# Designing a minibinder against a Microvirga nucleoside diphosphate kinase regulator

The target is a nucleoside diphosphate kinase regulator from Microvirga, possibly a single domain of the protein.

Target sequence: MRENHDLPTISSTDYARLAGIATSGMRYRRIPSTARLLSGELRRARVVHASELPDDVVSMHSTVEFTDGITDRVRRATLVYPGEEDGGSGRISVLSPLGAALIGMAVGQSMRWHSATHGWRTLRVIRVVSEKERREPS

The starting binder has 93 residues and three helices: MKSLEEEVKDFKEELKDFDKFLKKVEKKPEDKKLRSEALRMAKKLFSAAEEIKELAEKENSASESFFKNMGAAENYLDSEIFYLSELEDEYNQ

Backbone model:
Amino acid sequence: MRENHDLPTISSTDYARLAGIATSGMRYRRIPSTARLLSGELRRARVVHASELPDDVVSMHSTVEFTDGITDRVRRATLVYPGEEDGGSGRISVLSPLGAALIGMAVGQSMRWHSATHGWRTLRVIRVVSEKERREPS
Amino acid sequence: MKSLEEEVKDFKEELKDFDKFLKKVEKKPEDKKLRSEALRMAKKLFSAAEEIKELAEKENSASESFFKNMGAAENYLDSEIFYLSELEDEYNQ
Repeated sequence: MRENHDLPTISSTDYARLAGIATSGMRYRRIPSTARLLSGELRRARVVHASELPDDVVSMHSTVEFTDGITDRVRRATLVYPGEEDGGSGRISVLSPLGAALIGMAVGQSMRWHSATHGWRTLRVIRVVSEKERREPS
Repeated sequence: MKSLEEEVKDFKEELKDFDKFLKKVEKKPEDKKLRSEALRMAKKLFSAAEEIKELAEKENSASESFFKNMGAAENYLDSEIFYLSELEDEYNQ
């Protein structure tokens, strides 16, 4: 079966800020190749109002459980804007191959990504907890 | 011979040193010495993370949280290796 569910879904709020990062503004980590990665995902994106973004879609500052196609172990990361990353807490910049692939993915969705250390691999999203998590109080 | 706990502690300290060194690259991305050293550090740390994971598997005493944290560090280092490699190509070509 042909799958079209690999198109990212991005909130209008995130899209506006991400588009600014991809085209201008920040010098940190914005070089042609990283800009191209993010721009490619944004061009493919279906843009929705923030209130309409499904809870199971990766958004900025989501914590994501996923498999990266390199090992069978489930990995965990928080997707962040450039400059907010660090190696100790699992914060991954949206201007990275993994981060650019994750933005807008839904739980259960798979797509290809290029690991700098292992080449092309298949990424699969297992679980998403958004910054605006909507679970019952207490 | 270092214990797993000592290896992890040293790795975390070296990772923090790498993060600080990256700030030097940010300020002077045209400086080939800084770019090259950062890339070397990132690759060395990635290899160290792989070795630590292998040791942890052999000892069969590491938690799921440990492997999750090491995986997070590896994903981070992979992204930095990508960035530094592309930055090197941008300036050396």

The site on the target includes an arginine-rich stretch from R73 to R76, the segment from E85 to G88, a loop from S115 to H118, and a patch formed by I31, S33, T34 and P97. Nothing here was tested at the bench; all structures and effects on binding are computed. Each design edits the running best, initially the starting binder, and is compared with it. Edited positions always belong to the binder.

## The middle and far end of helix 3

The first design makes the edit F82→N in helix 3, where the phenylalanine rests against the target's T34, L37 and P97. Compared with the running best, it produces much looser predicted binding. Of those partners the asparagine keeps only P97, and the binder also loses contacts with the target's Y28, D86 and I31. A small amide probably cannot cover this largely nonpolar patch as a ring does.

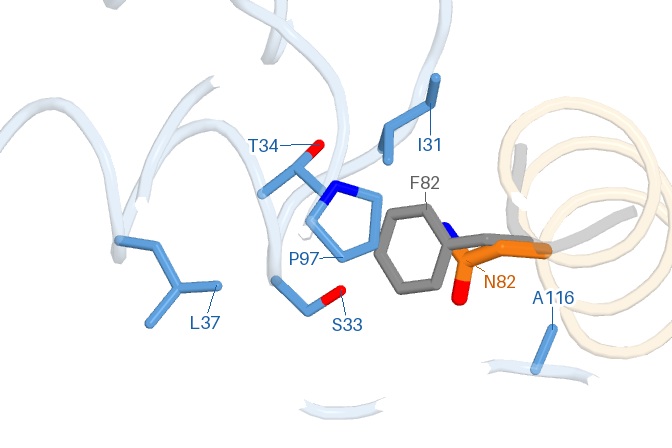
F82→N beside the target's T34, L37 and P97, with the old side chain gray, the new one orange and target residues blue. Here and below, any dashes link polar atoms that lie close in one sampled model; the text counts only contacts that most of the models share.

The edit D78→Q replaces an aspartate that lies along the target's loop, hydrogen-bonding to S115 and T117 and to the backbone of A116 and T117. Applied to the running best, it is predicted to disfavor binding. The binder settles in a different pose, with the glutamine against the target's P97. A short carboxylate suits backbone NH and hydroxyl groups, and a longer, neutral side chain apparently cannot take its place.

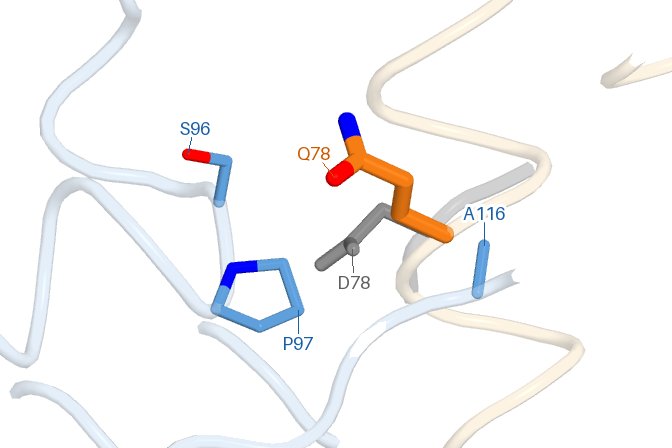
D78→Q near the target's S96, P97 and A116, with the old binder laid onto the new pose.

Next comes N75→F. The asparagine touches the target's F66 and L98 and hydrogen-bonds to its D68. By the model's reckoning, the variant is a far weaker binder than the running best, and it cannot be placed reliably on the target. Despite the hydrophobic neighbors, this spot seems to need a compact group able to donate hydrogen bonds.

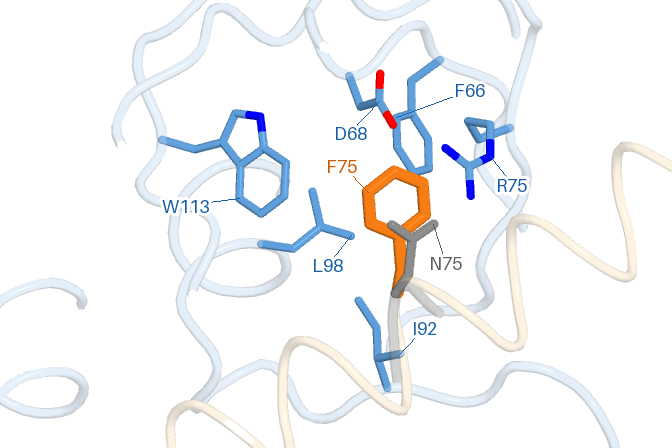
N75→F among the target's F66, D68, R75 and L98.

The edit Y76→S removes a ring that lies over the target's D86 and G87. It presumably leaves the binder far inferior to the running best, and no dependable pose emerges. Glycine leaves the backbone exposed for a flat ring to cover, and serine is probably too small to do so.

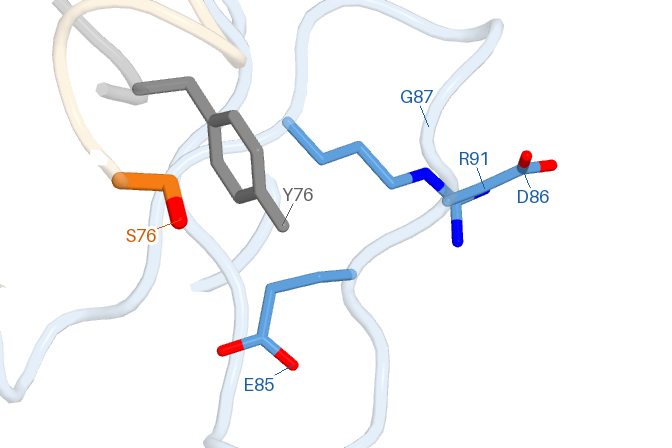
Y76→S beside the target's E85, D86 and G87.

The following design combines D78→Y, at the aspartate bonded to the target's S115–T117 loop, with E86→Q, at a glutamate that touches and hydrogen-bonds to the target's S33. Together they produce much looser predicted binding than the running best, with an uncertain pose. Each edit removes a hydrogen-bonding carboxylate, so either could be responsible.

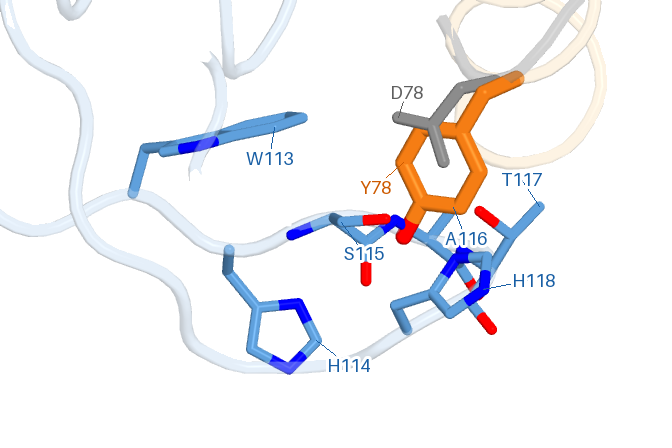
D78→Y near the target's W113 and S115–H118, with the variant laid onto the earlier design's pose.

The edit E86→D shortens that same partner of the target's S33 by one methylene while keeping its charge. Applied to the running best, it strongly disfavors binding in the prediction, and the binder's placement becomes unreliable. Charge alone seems insufficient here; the carboxylate may need glutamate's length to reach the serine.

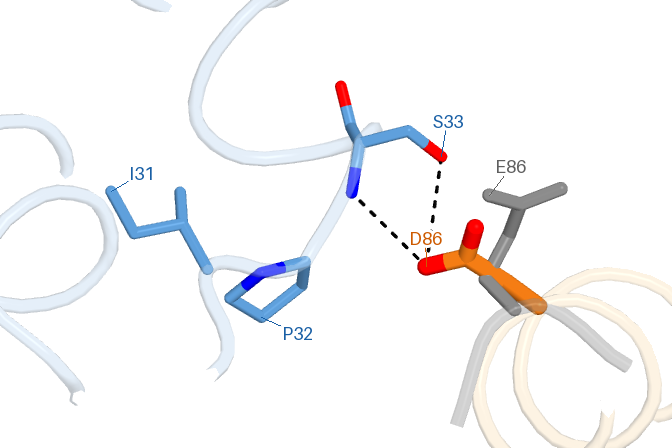
E86→D beside the target's I31, P32 and S33.

With D78→F, the aspartate bonded to the target's S115, A116 and T117 is exchanged on its own. By the model's reckoning, this variant is a much weaker binder than the running best, and it has no well-defined pose. Glutamine, tyrosine and phenylalanine are all larger than aspartate and uncharged, which suggests that the loop selects for small size, negative charge or both.

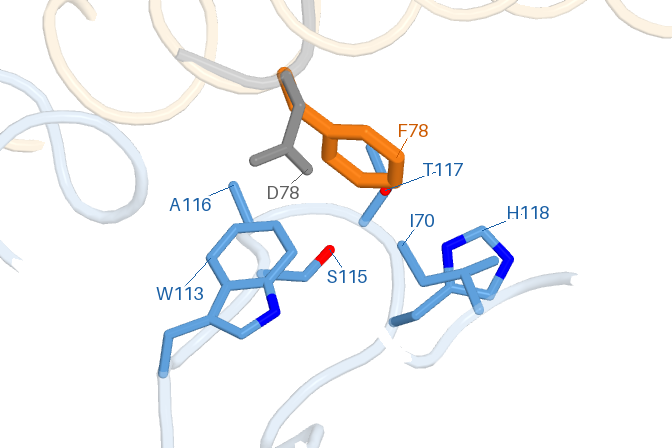
D78→F near the target's W113 and S115–H118, with the variant laid onto the earlier design's pose.

## The R73–R76 stretch and the P97 patch

The edit G71→S adds a side chain to a helix 3 glycine whose backbone hydrogen-bonds to the target's R75. It presumably makes the binder superior to the running best, and it is carried forward. The serine sits against the target's R75 and hydrogen-bonds to the backbone of R76. Binder N75 trades its bond to the target's D68 for bonds to R75 and the R76 backbone, and binder E64 gains a salt bridge with R73, although binder L87 loses touch with I31. The hydroxyl probably helps seat the helix along the target's strand.

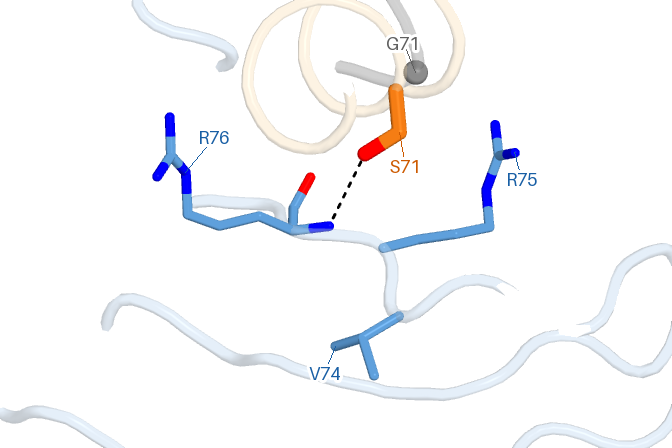
G71→S beside the target's V74, R75 and R76.

In the new running best, binder F82 contacts the target's T34 and P97. The edit F82→R at this position produces far looser predicted binding, and the complex cannot be modelled with confidence. Arginine has ample size, but its flexible, charged side chain is probably a poor match for a surface that suits a nonpolar ring.

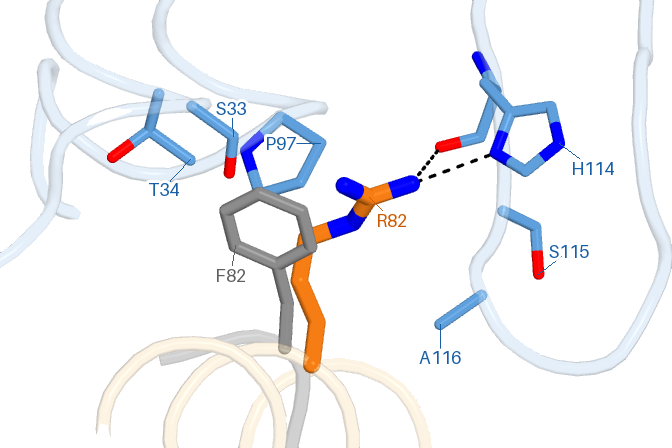
F82→R near the target's T34, P97 and A116.

The edit F67→Y adds a hydroxyl to a helix 3 ring that leans on the target's R73. Applied to the running best, it is predicted to favor binding, and it joins S71 in the running best. The tyrosine keeps the arginine contact, while binder E90 draws away from the target's P32. Aromatic rings pair well with arginine, but no new bond appears, and the contacts do not explain the gain.

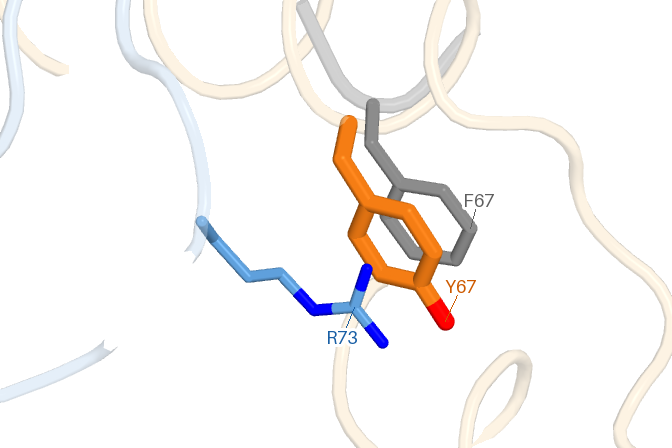
F67→Y beside the target's R73.

The next design pairs F82→M, at the ring touching the target's T34, L37 and P97, with E90→Q, at a glutamate that only grazes the target's R30 and P32. By the model's reckoning, it is a far weaker binder than the running best, with no trustworthy pose. The edits are not separated, but the other results at position 82 make the lost ring the likelier cause. If so, hydrophobicity without a flat, rigid shape is not enough.

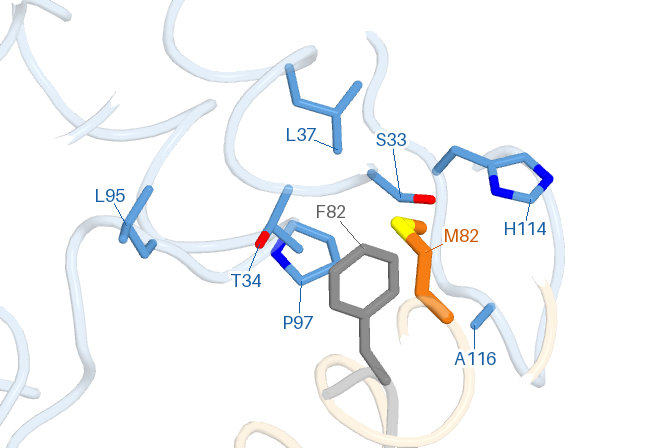
F82→M near the target's T34, L37 and P97.

The edit F82→N now recurs in a binder carrying Y67 and S71, again replacing the ring against the target's T34, L37 and P97. It presumably leaves the binder far inferior to the running best, and this time even the pose is uncertain. The gains along the arginine stretch apparently cannot compensate for uncovering this patch.

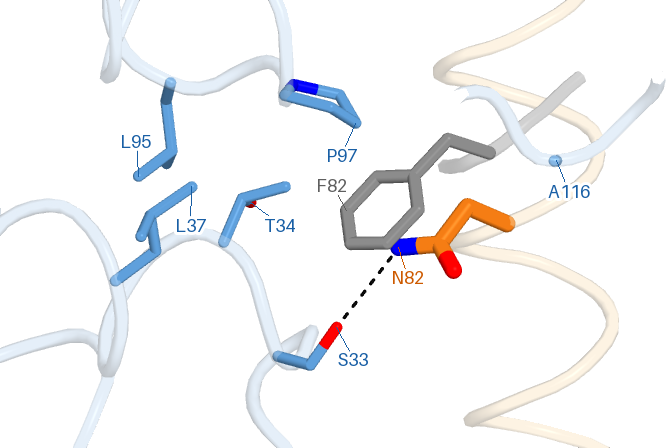
F82→N in the binder carrying Y67 and S71, near the target's T34, L37 and P97.

## The E85–G88 segment and flanking contacts

The edits A73→I and E80→S are made together in helix 3. The alanine only brushes the target's G87, while the glutamate forms a salt bridge with the target's R29 and lies near the like-charged E85. Compared with the running best, the pair produces much looser predicted binding. The isoleucine skims the target's G88, and the serine finds no lasting partner. Binder D19 loses its bond to the target's G87, binder E26 its salt bridge to R29, and binder D78 its contact with W113. Lost charge pairing at R29, added bulk near the glycines, or both may be responsible.

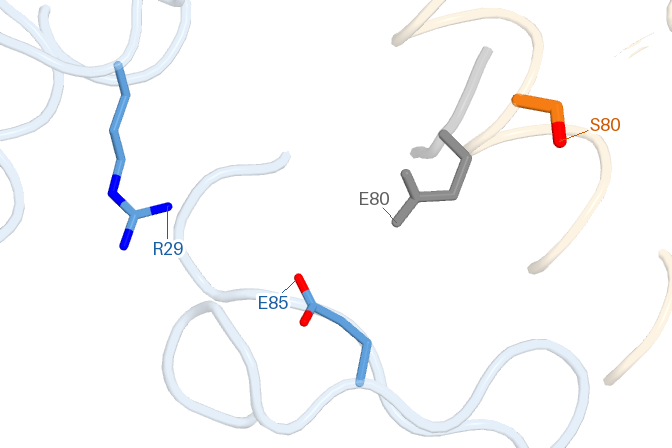
E80→S beside the target's R29 and E85.

In helix 2, F46→V shrinks a side chain that contacts the target's T117 and H118. Applied to the running best, it strongly disfavors binding in the prediction. The valine retains only T117, and binder Y76 loses contact with the target's E85. Valine is probably too short to span both loop residues.

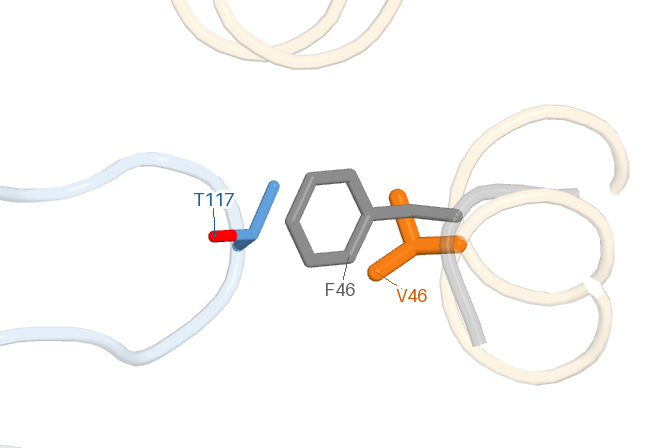
F46→V beside the target's T117, with the old binder laid onto the new pose.

Another design combines D19→N with N75→H. In helix 1, the aspartate hydrogen-bonds to the backbone of the target's G87, close to the like-charged D86. The asparagine bonds to the target's R75 and R76 backbone and touches L98. By the model's reckoning, the variant is a far weaker binder than the running best, and its placement is unreliable. Neither edit is isolated, though a ring at position 75 may crowd the site, as phenylalanine may have done.

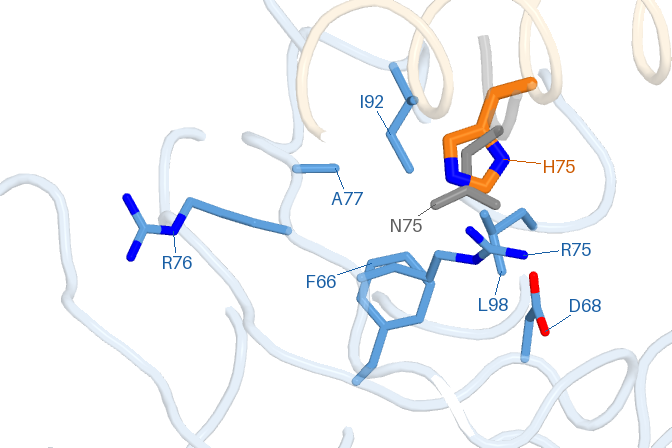
N75→H among the target's F66, R75, R76 and L98.

The edits D19→Q and A73→T both fall beside the target's G87, whose backbone the aspartate bonds to and which the alanine scarcely reaches. Together they presumably make the binder superior to the running best, and both are carried forward. The glutamine keeps the backbone bond without placing a negative charge near the target's D86, and the threonine adds its own bond to the G87 backbone. Reduced repulsion and extra hydrogen bonding are both plausible causes, and the credit cannot be divided.

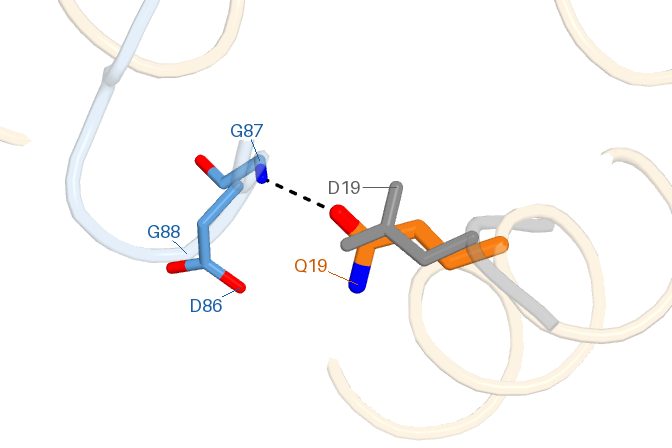
D19→Q beside the target's D86, G87 and G88.

## The target's R73, R75 and P97

The edit Y67→W enlarges the ring lying against the target's R73. Compared with the running best, it produces about equivalent predicted binding, and the tyrosine stays. Tryptophan keeps the arginine contact, but binder E64 loses its salt bridge to the same residue. The position seems to tolerate a larger ring without profiting from it.

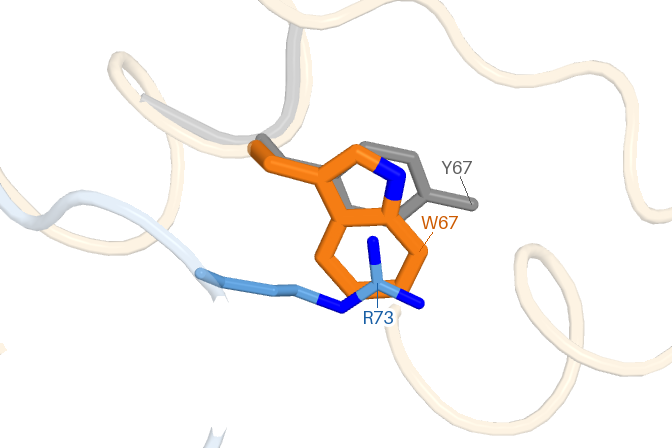
Y67→W beside the target's R73.

The edit N75→D, at the asparagine that bonds to the target's R75 and R76 backbone and touches L98, is paired with F82→K, at the ring over the target's T34 and P97. Applied to the running best, the pair is predicted to disfavor binding strongly, and the pose shifts. The aspartate forms a salt bridge with R75 but gives up the R76 and L98 contacts. The lysine still touches T34 and P97 and bonds to the target's H114. Binder E26 moves from the target's R29 to R30, and binder L15 and Q19 leave G87. The new polar contacts apparently do not offset these losses, though neither edit can be blamed alone.

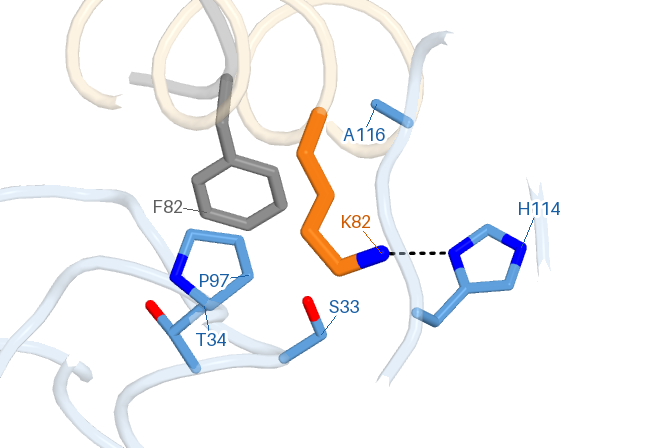
F82→K near the target's T34, P97 and H114.

## What the target wants from a binder

The best design overall carries D19→Q, F67→Y, G71→S and A73→T. It is predicted to bind far better than the starting binder, with a confidently modelled interface.

Final sequence: MKSLEEEVKDFKEELKDFQKFLKKVEKKPEDKKLRSEALRMAKKLFSAAEEIKELAEKENSASESFYKNMSATENYLDSEIFYLSELEDEYNQ

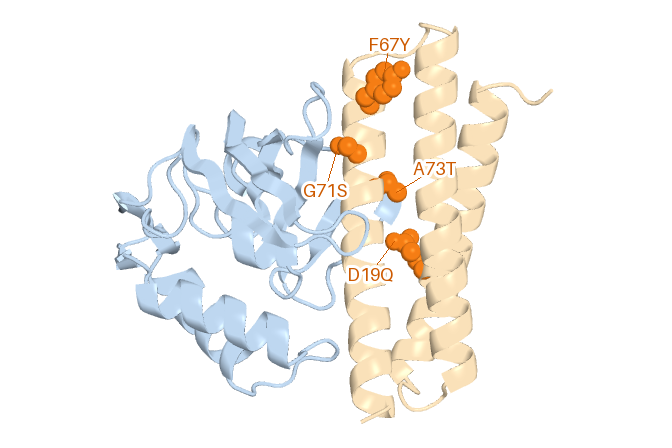
The final complex, with the target pale blue, the binder pale orange and the side chains that differ from the start as orange spheres.

The predictions favor an interface carried by helix 3, with support from the other helices. They favor aromatic rings at binder F82 over the target's T34 and P97, at Y76 over E85–G87, and at F46 against T117 and H118. At position 67, facing the target's R73, tyrosine is preferred to phenylalanine, and tryptophan does about as well.

The polar positions appear to need a close fit: aspartate at 78 for the target's S115–T117 loop, glutamate at 86 for S33, and asparagine at 75 with serine at 71 for R75 and the R76 backbone. Binder Q19 and T73, tested only as a pair, offer neutral hydrogen-bonding groups to the target's G87. Binder glutamates complement the target's R29, R73 and R75, although those salt bridges were not tested in isolation.

The predictions argue against replacing the rings at 46, 76 and 82 with small, flexible or charged side chains, putting bulk at 75 or 78, and shortening E86. They favor keeping these anchors and making modest polar changes around them.